A minibinder against an SseB N-terminal domain-containing protein

The binder covers a surface of short strands, loops and a helix end on an SseB N-terminal domain-containing protein from Actinopolyspora. Much of this surface is hydrophobic, with charged residues around it. All structures and binding outcomes here come from computation, and none has been measured.

The target sequence is: MRRITGRGETSAPSEKGKHRKIPIMRGAGWSGTLPLPERTSPTQAEELARAALQLRQGRGDQRLVEVLRGSEVFVETERDEHGRPTVSTMADSPDGVRCLPVFSSHQQLAEYAVLGQRGEDTLSYGALSGAELLDEVLPQLPTGTCVLLDPAAEHTVVLPPLPGVVPAEIAVRLEDSREGNDG

The starting binder, 71 residues long, is: MIYRVRAEAKYYELGYWPPDYVQNTDDEEIAKRLKRFLKRLFASLFNENGFSYRVSLIELDDDFEDEEEEV

Co-folded model of the target and the binder:
């Protein structure tokens, strides 16, 4: 028997929060937990922050994409009941465009957790290159899912899955290749 | 002609920072479609959380940059 709750647990479990856990195929060797005792080099995180600020200044996203693809980044993960790793995407509505929070460092992940009132929690994460994120993880998520880089930082940006950023098969359609006639 | 599309949140609560995105393009249809996507994205993320946001598309002269821009 499922545990009854005296809290007016209603009907079928509806997701109340903004987050949706989505299984991904990455294999078992990419996870870790926080807090960690190991120090990591901040050089990649600093380059990502600068590239994100350049994007915010209207200088385009090409530098950010280049730096991101060459950087190690982190995403929060959990395992589902079948042992598969999942990532958490967010949106305010069921029909909304979703974002995947992505972190340039363990510190950025920890700061995000603090804002979400999870500062005391043990956090599970996956570490991967930005290239793997854009080319392998995003294709497994709902169409249109954006990257939300470093949500707890002043340099935070969204990176839409645009042509030139992600594989063409999943890119947001900004061109209409079917508009060949003058009709 | 250069088109700038920008999406920005205007303020936030609880210490979160407002994310941003901006892109310039010379293709008007690309700019219009990007604007529509960013409106859906920001409405999805920020409107119901008490944040406000703005998504704009403006035309720039091909030779013009912001007056105080330095790199």
């Amino acid at each position: 028997m499922r545990r009854i709750t005296g809290r007016g647990e209603t009907s079928a479990p509806s997701e109340k929060g903004k987050h949706r856990k989505i299984p991904i195929m990455r294999g078992a060797g990419w996870s870790g937990t926080l807090p960690l005792p190991e120090r990591t080099s901040p050089t990649q995180a600093e380059e990502l922050a600068r590239a994100a600020l350049q994007l915010r200044q209207g200088r385009g996203d090409q530098r950010l994409v280049e730096v991101l693809r060459g950087s190690e980044v982190f995403v929060e993960t959990e395992r589902d009941e079948h042992g598969r790793p999942t990532v958490s995407t967010m949106a305010d509505s069921p029909d909304g465009v979703r974002c995947l929070p992505v972190f340039s460092s363990h510190q950025q992940l920890a700061e995000y957790a603090v804002l979400g009132q999870r500062g005391e929690d043990t956090l599970s994460y996956g570490a991967l290159s930005g290239a793997e994120l854009l080319d392998e993880v995003l294709p497994q998520l709902p169409t249109g899912t954006c990257v939300l880089l470093d949500p707890a930082a002043e340099h935070t940006v969204v990176l839409p899955p645009l042509p030139g950023v992600v594989p063409a098969e999943i890119a947001v359609r900004l061109e209409d290749s079917r508009e060949g006639n003058d009709g | 002609m250069i088109y700038r599309v920008r999406a920005e949140a205007k303020y936030y609560e609880l210490g979160y920072w407002p994310p941003d995105y901006v892109q310039n393009t010379d293709d008007e249809e690309i700019a219009k479609r990007l604007k529509r996507f960013l409106k859906r994205l920001f409405a999805s993320l920020f409107n119901e959380n008490g944040f406000s946001y703005r998504v704009s598309l403006i035309e720039l002269d091909d030779d013009f940059e912001d007056e105080e821009e330095e790199v």

The binder's second strand, including D20, Y21 and V22, runs across target L55, R56, G58 and V158. Its helix lays F37, L41, F42 and L45 against a patch formed by target V97, C99, C146, V158, P160 and V172. Each mutant is built from, and compared with, the best design so far, called the incumbent. Substitutions always refer to the binder.

When F42M is modeled, the complex with the target is strongly destabilized. Binder F42 rests against target V158, whereas the mutant has no reliable placement on the target. Methionine is also hydrophobic, so the ring's shape or rigidity may matter. The starting design remains the incumbent.

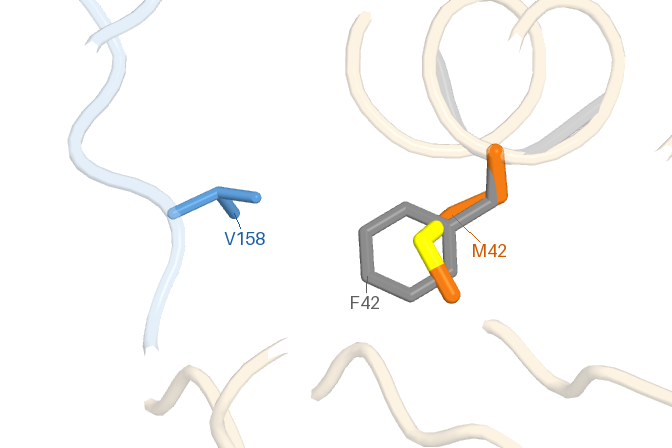
F42M near target V158, with the mutant overlaid on the incumbent's pose, the old side chain in gray, the new one in orange and target residues in blue. These views use one predicted model apiece and draw its polar contacts as dashes; the text goes by what most predictions agree on, which may be fewer bonds.

For binding to the target, R40Y with E69K is predicted to be very harmful. In the binder, helix residue R40 leans on target V97, while loop residue E69 makes no lasting contact. The mutant cannot be placed with confidence. Position 40 is the likelier suspect, but the substitutions are not tested separately, and both are dropped.

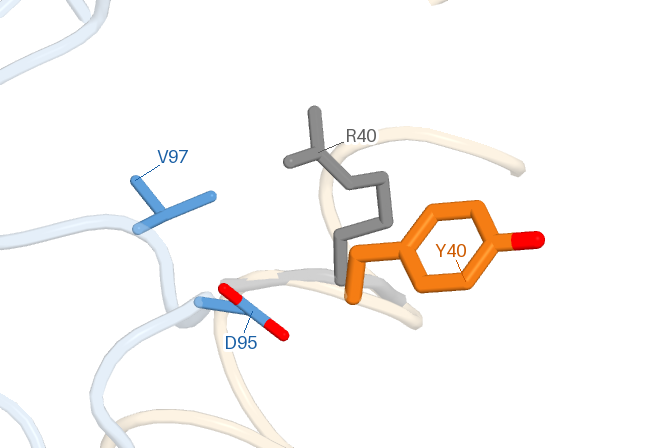
R40Y near target D95 and V97, overlaid on the incumbent's pose.

For N24L, the prediction is a large improvement. Binder N24, on the second strand, only grazes target G58, but leucine settles against target R59 and G60. Glycine leaves the backbone exposed, and a nonpolar side chain plausibly covers it better than a short amide does. Binder D20 also gains a salt bridge to target R56, and binder Y21 reaches target L159. This mutant becomes the incumbent.

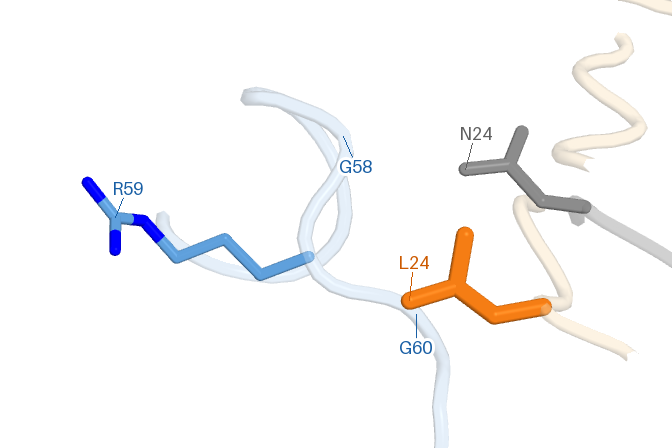
N24L beside target G58, R59 and G60.

L24F comes out as strongly unfavorable in the modeled complex. The ring keeps leucine's contacts with target R59 and G60 and adds G58. However, binder D20 loses its salt bridge, and binder F37 loses target L174. The bulkier side chain may fit only at a cost to the rest of the interface, so touching more residues locally need not help. Leucine stays.

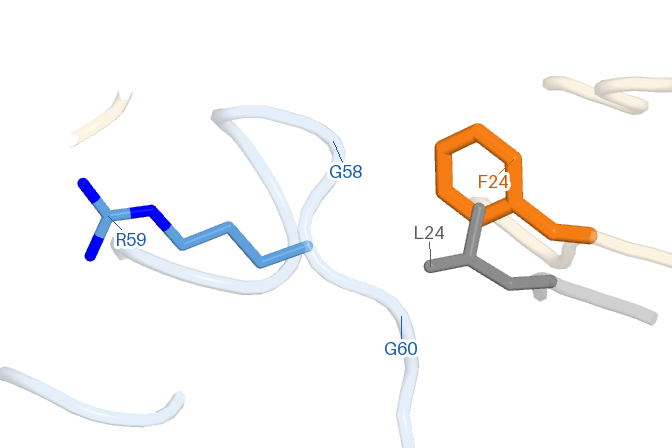
L24F beside target G58, R59 and G60.

In this binder, V22A sharply reduces predicted binding. Binder V22 sits against target L55, G58 and G60, and its backbone hydrogen-bonds to that of target D61. With alanine, no dependable pose emerges. Removing valine's branches probably leaves a gap and may weaken the strand, since side chains branched at the beta carbon favor that conformation. Valine stays.

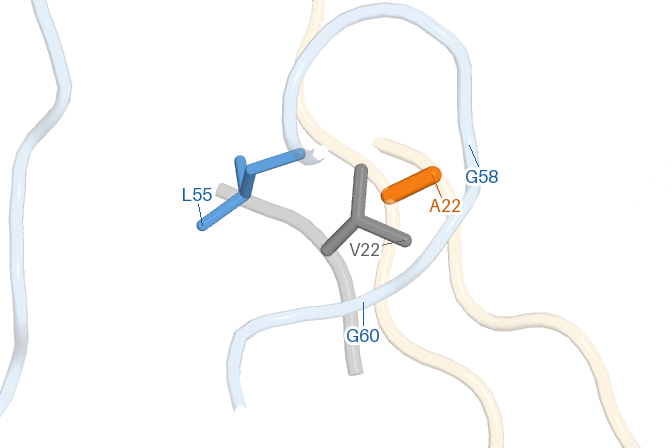
V22A near target L55, G58 and G60, overlaid on the incumbent's pose.

When V22T is modeled, the complex is essentially unaffected. Threonine has nearly the shape of valine, keeps the same contacts and adds a hydrogen bond to the backbone of target L55. That bond may simply repay the cost of taking a hydroxyl out of water. Set beside alanine, this suggests that the branched shape matters. The incumbent is unchanged.

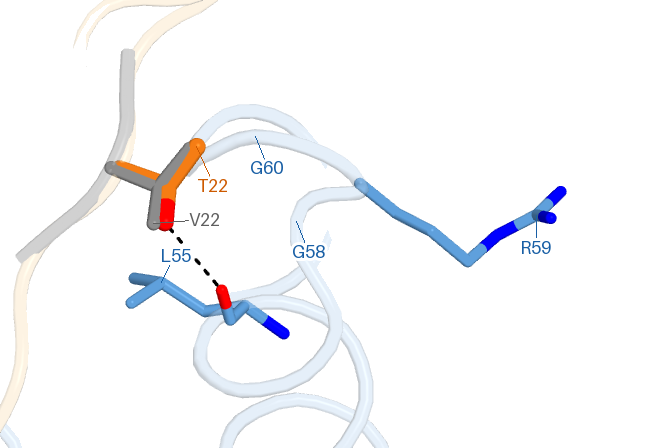
V22T among target L55, G58, R59 and G60.

F42E is expected to do serious harm to binding. It puts a carboxylate where the binder's ring meets target V158, and the mutant finds no convincing position. A charge is a poor partner for valine, though the methionine result suggests that losing the ring may be damaging enough. The substitution is discarded.

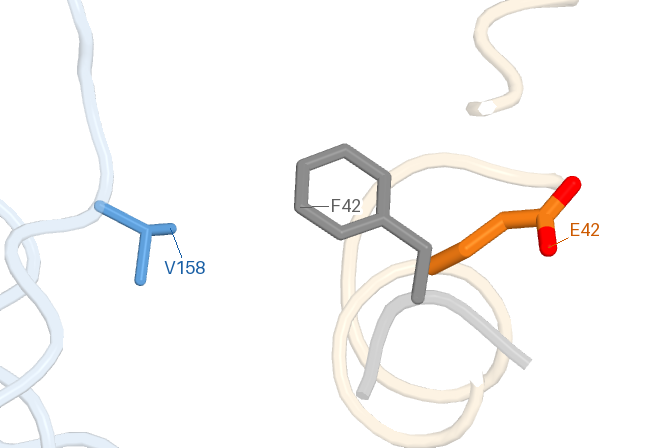
F42E near target V158.

The computed outcome for F37G is a major setback. From the binder's helix, F37 spans target P160, L162, V172 and L174. Glycine merely brushes target residues 172 to 174, and the binder shifts, with its P19 losing target V158 and its V22 losing target L55. Removing the ring likely uncovers a hydrophobic patch, and glycine may also loosen the helix. Phenylalanine is retained.

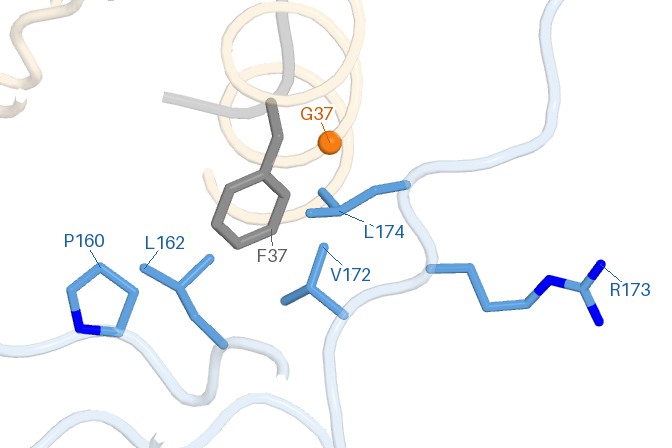
F37G facing target P160, L162, V172, R173 and L174.

R6L together with Y21N is predicted to be highly unfavorable. Binder R6, on the first strand, hydrogen-bonds to the backbone of target R56 and Q57. Binder Y21 hydrogen-bonds to target D61 and lies against target L159, P160 and L162. Leucine's side chain cannot donate hydrogen bonds and asparagine lacks the broad ring, so either could explain why the mutant has no trustworthy pose. Neither is kept.

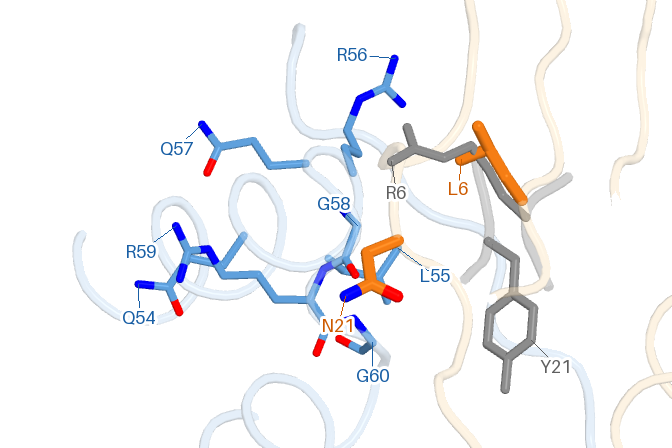
Y21N and R6L near target residues Q54 to G60, overlaid on the incumbent's pose.

In this binder, I30V with L45Y greatly reduces modeled binding. Both positions are on the helix. Binder I30 has only a marginal contact with target L174, and valine has no steady one. Binder L45 touches target V97, whereas tyrosine meets target D92. The pose moves, and binder S44 loses its hydrogen bond to the backbone of target V97. Tyrosine may be too large here, but its effect is not isolated. The incumbent stands.

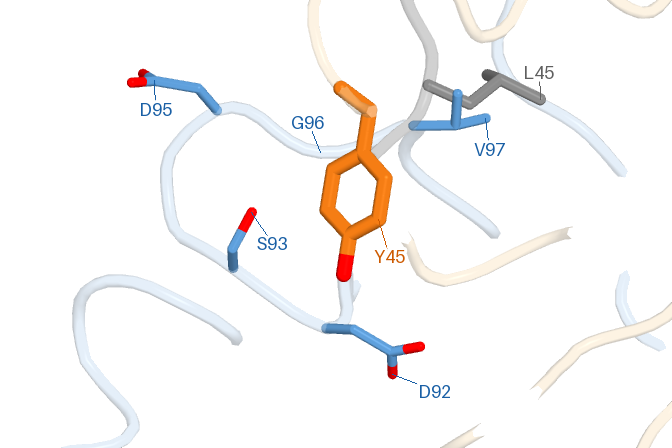
L45Y near target D92, S93, D95, G96 and V97, with the incumbent overlaid on the new pose.

When V22H is modeled, the complex is severely destabilized. Histidine replaces the compact valine facing target L55, G58 and G60, and the binder's placement becomes uncertain. Since threonine is tolerated, polarity alone is an unlikely cause. Alanine and histidine both lack the beta branch, and histidine may be too bulky as well. Valine remains.

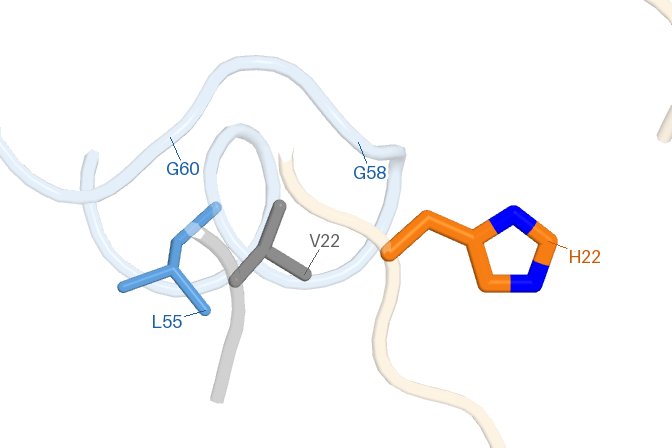
V22H near target L55, G58 and G60, overlaid on the incumbent's pose.

For predicted binding, R36N is inconsequential. Binder R36, on the helix, forms a salt bridge with target D176. Asparagine instead touches target S177 and hydrogen-bonds to its backbone. One polar interaction seems about as good as another at this edge of the site. The mutant is not carried forward.

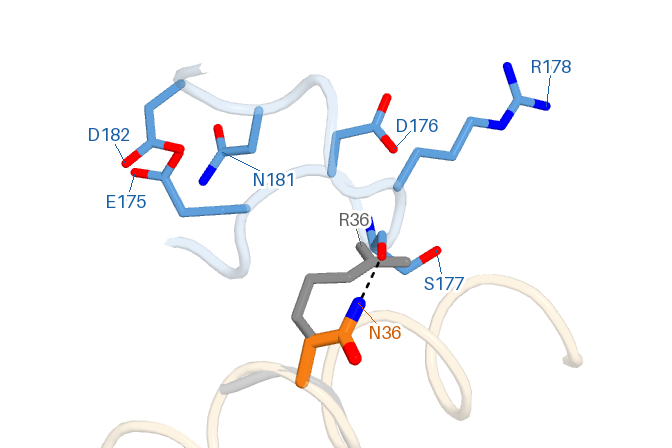
R36N near target E175, D176, S177 and R178.

P19Q with R33D amounts to a large predicted setback. Binder P19, in the loop before the second strand, nestles against target L148, T156, V157 and V158. Binder R33, on the helix, lies along target L174 and E175. The mutant yields no credible pose. Glutamine gives up proline's rigid nonpolar ring, and aspartate brings negative charge near an acidic stretch of the target, so either or both may be responsible. Both are discarded.

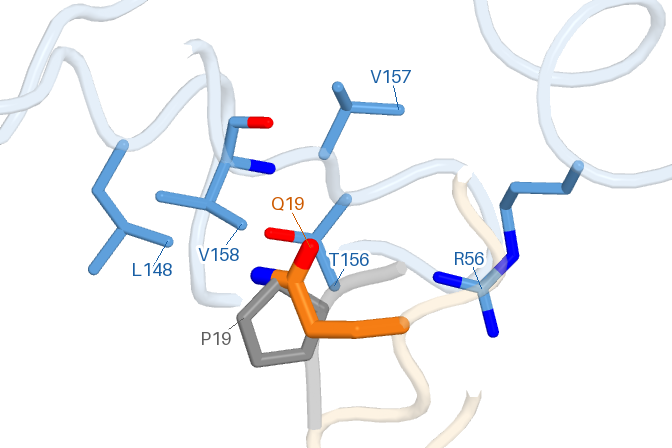
P19Q near target R56, L148, T156, V157 and V158, overlaid on the incumbent's pose.

W17I with F42W is computed to be favorable. Binder loop residue W17 touches target A153 and E154, and isoleucine keeps only E154. At binder position 42, tryptophan meets target V158 as phenylalanine does, preserving the aromatic character that methionine and glutamate lack. The pose shifts, and binder D20 gains a backbone hydrogen bond with target T156. Better strand pairing may explain the gain, but neither substitution can take the credit alone. This mutant becomes the incumbent.

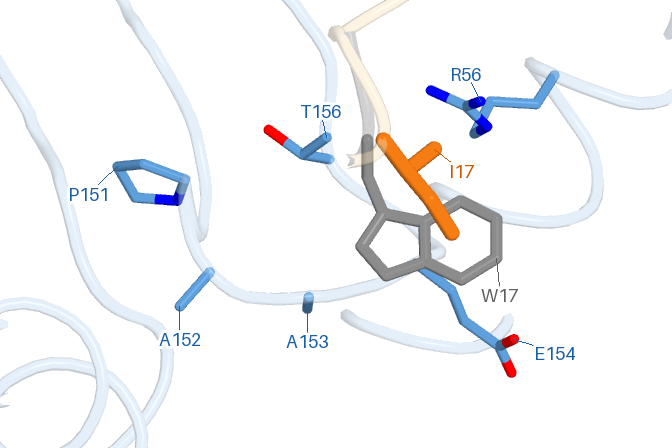
W17I near target R56, P151, A152, A153, E154 and T156.

In this binder, Y16M with F46D markedly reduces predicted binding. Both are loop positions. Binder Y16 rests on target R3, a contact that methionine does not sustain. Binder F46 has no steady partner, and aspartate just reaches target D92, a like charge. Binder Y21 and V22 regain hydrogen bonds to target D61, but binder L24 loses its backbone bond to target G60, and binder L45 loses target V158. The contacts do not reveal which substitution matters more, and neither is kept.

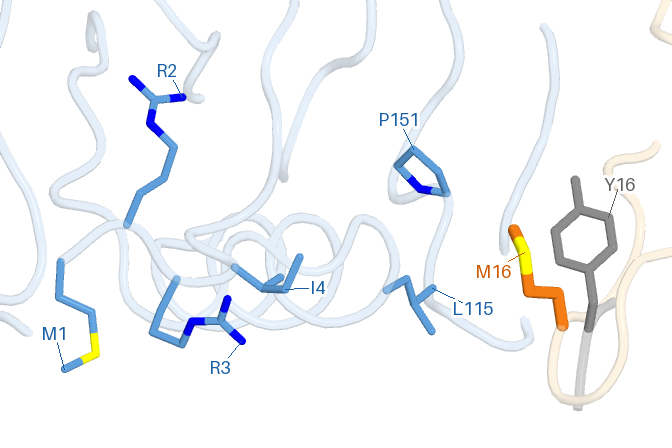
Y16M near target M1, R2, R3, I4, L115 and P151.

The best design overall carries W17I, N24L and F42W, and is predicted to bind far better than the start, with a confidently modeled interface.

Its sequence is: MIYRVRAEAKYYELGYIPPDYVQLTDDEEIAKRLKRFLKRLWASLFNENGFSYRVSLIELDDDFEDEEEEV

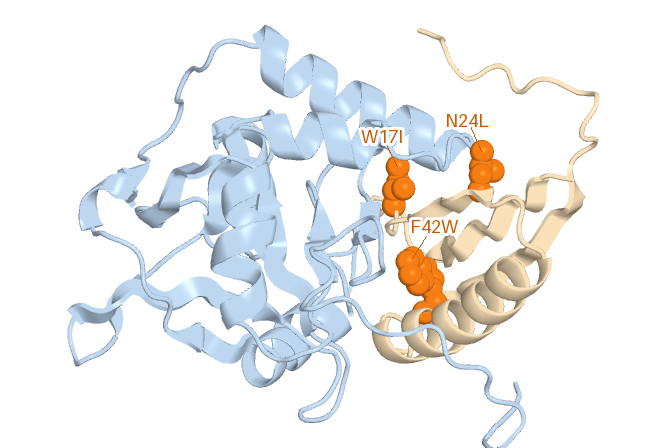
The final complex, with the target in pale blue, the binder in pale orange and the side chains that differ from the start as orange spheres.

The predictions favor a binder whose strand makes backbone hydrogen bonds with target T156, V158 and G60 while its helix covers the hydrophobic patch. On the strand, binder position 22 wants a small beta-branched residue, valine or threonine, against target L55, G58 and G60. Position 24 does best with leucine among the residues tried. On the helix, the predictions favor phenylalanine at 37, over target L162, V172 and L174, and an aromatic ring at 42, against target V158. Tryptophan at 42 is supported only together with isoleucine at 17.

Binder D20 supplies a salt bridge to target R56, while binder position 36 accepts either arginine or asparagine. Binder R6, Y16, P19, Y21, R33, R40 and L45 are prudent to keep, though the evidence for each comes from paired substitutions. The predictions argue against alanine or histidine at 22, asparagine or phenylalanine at 24, glycine at 37, and methionine or glutamate at 42. More tentatively, they discourage adding negative charge near target D92 or E175.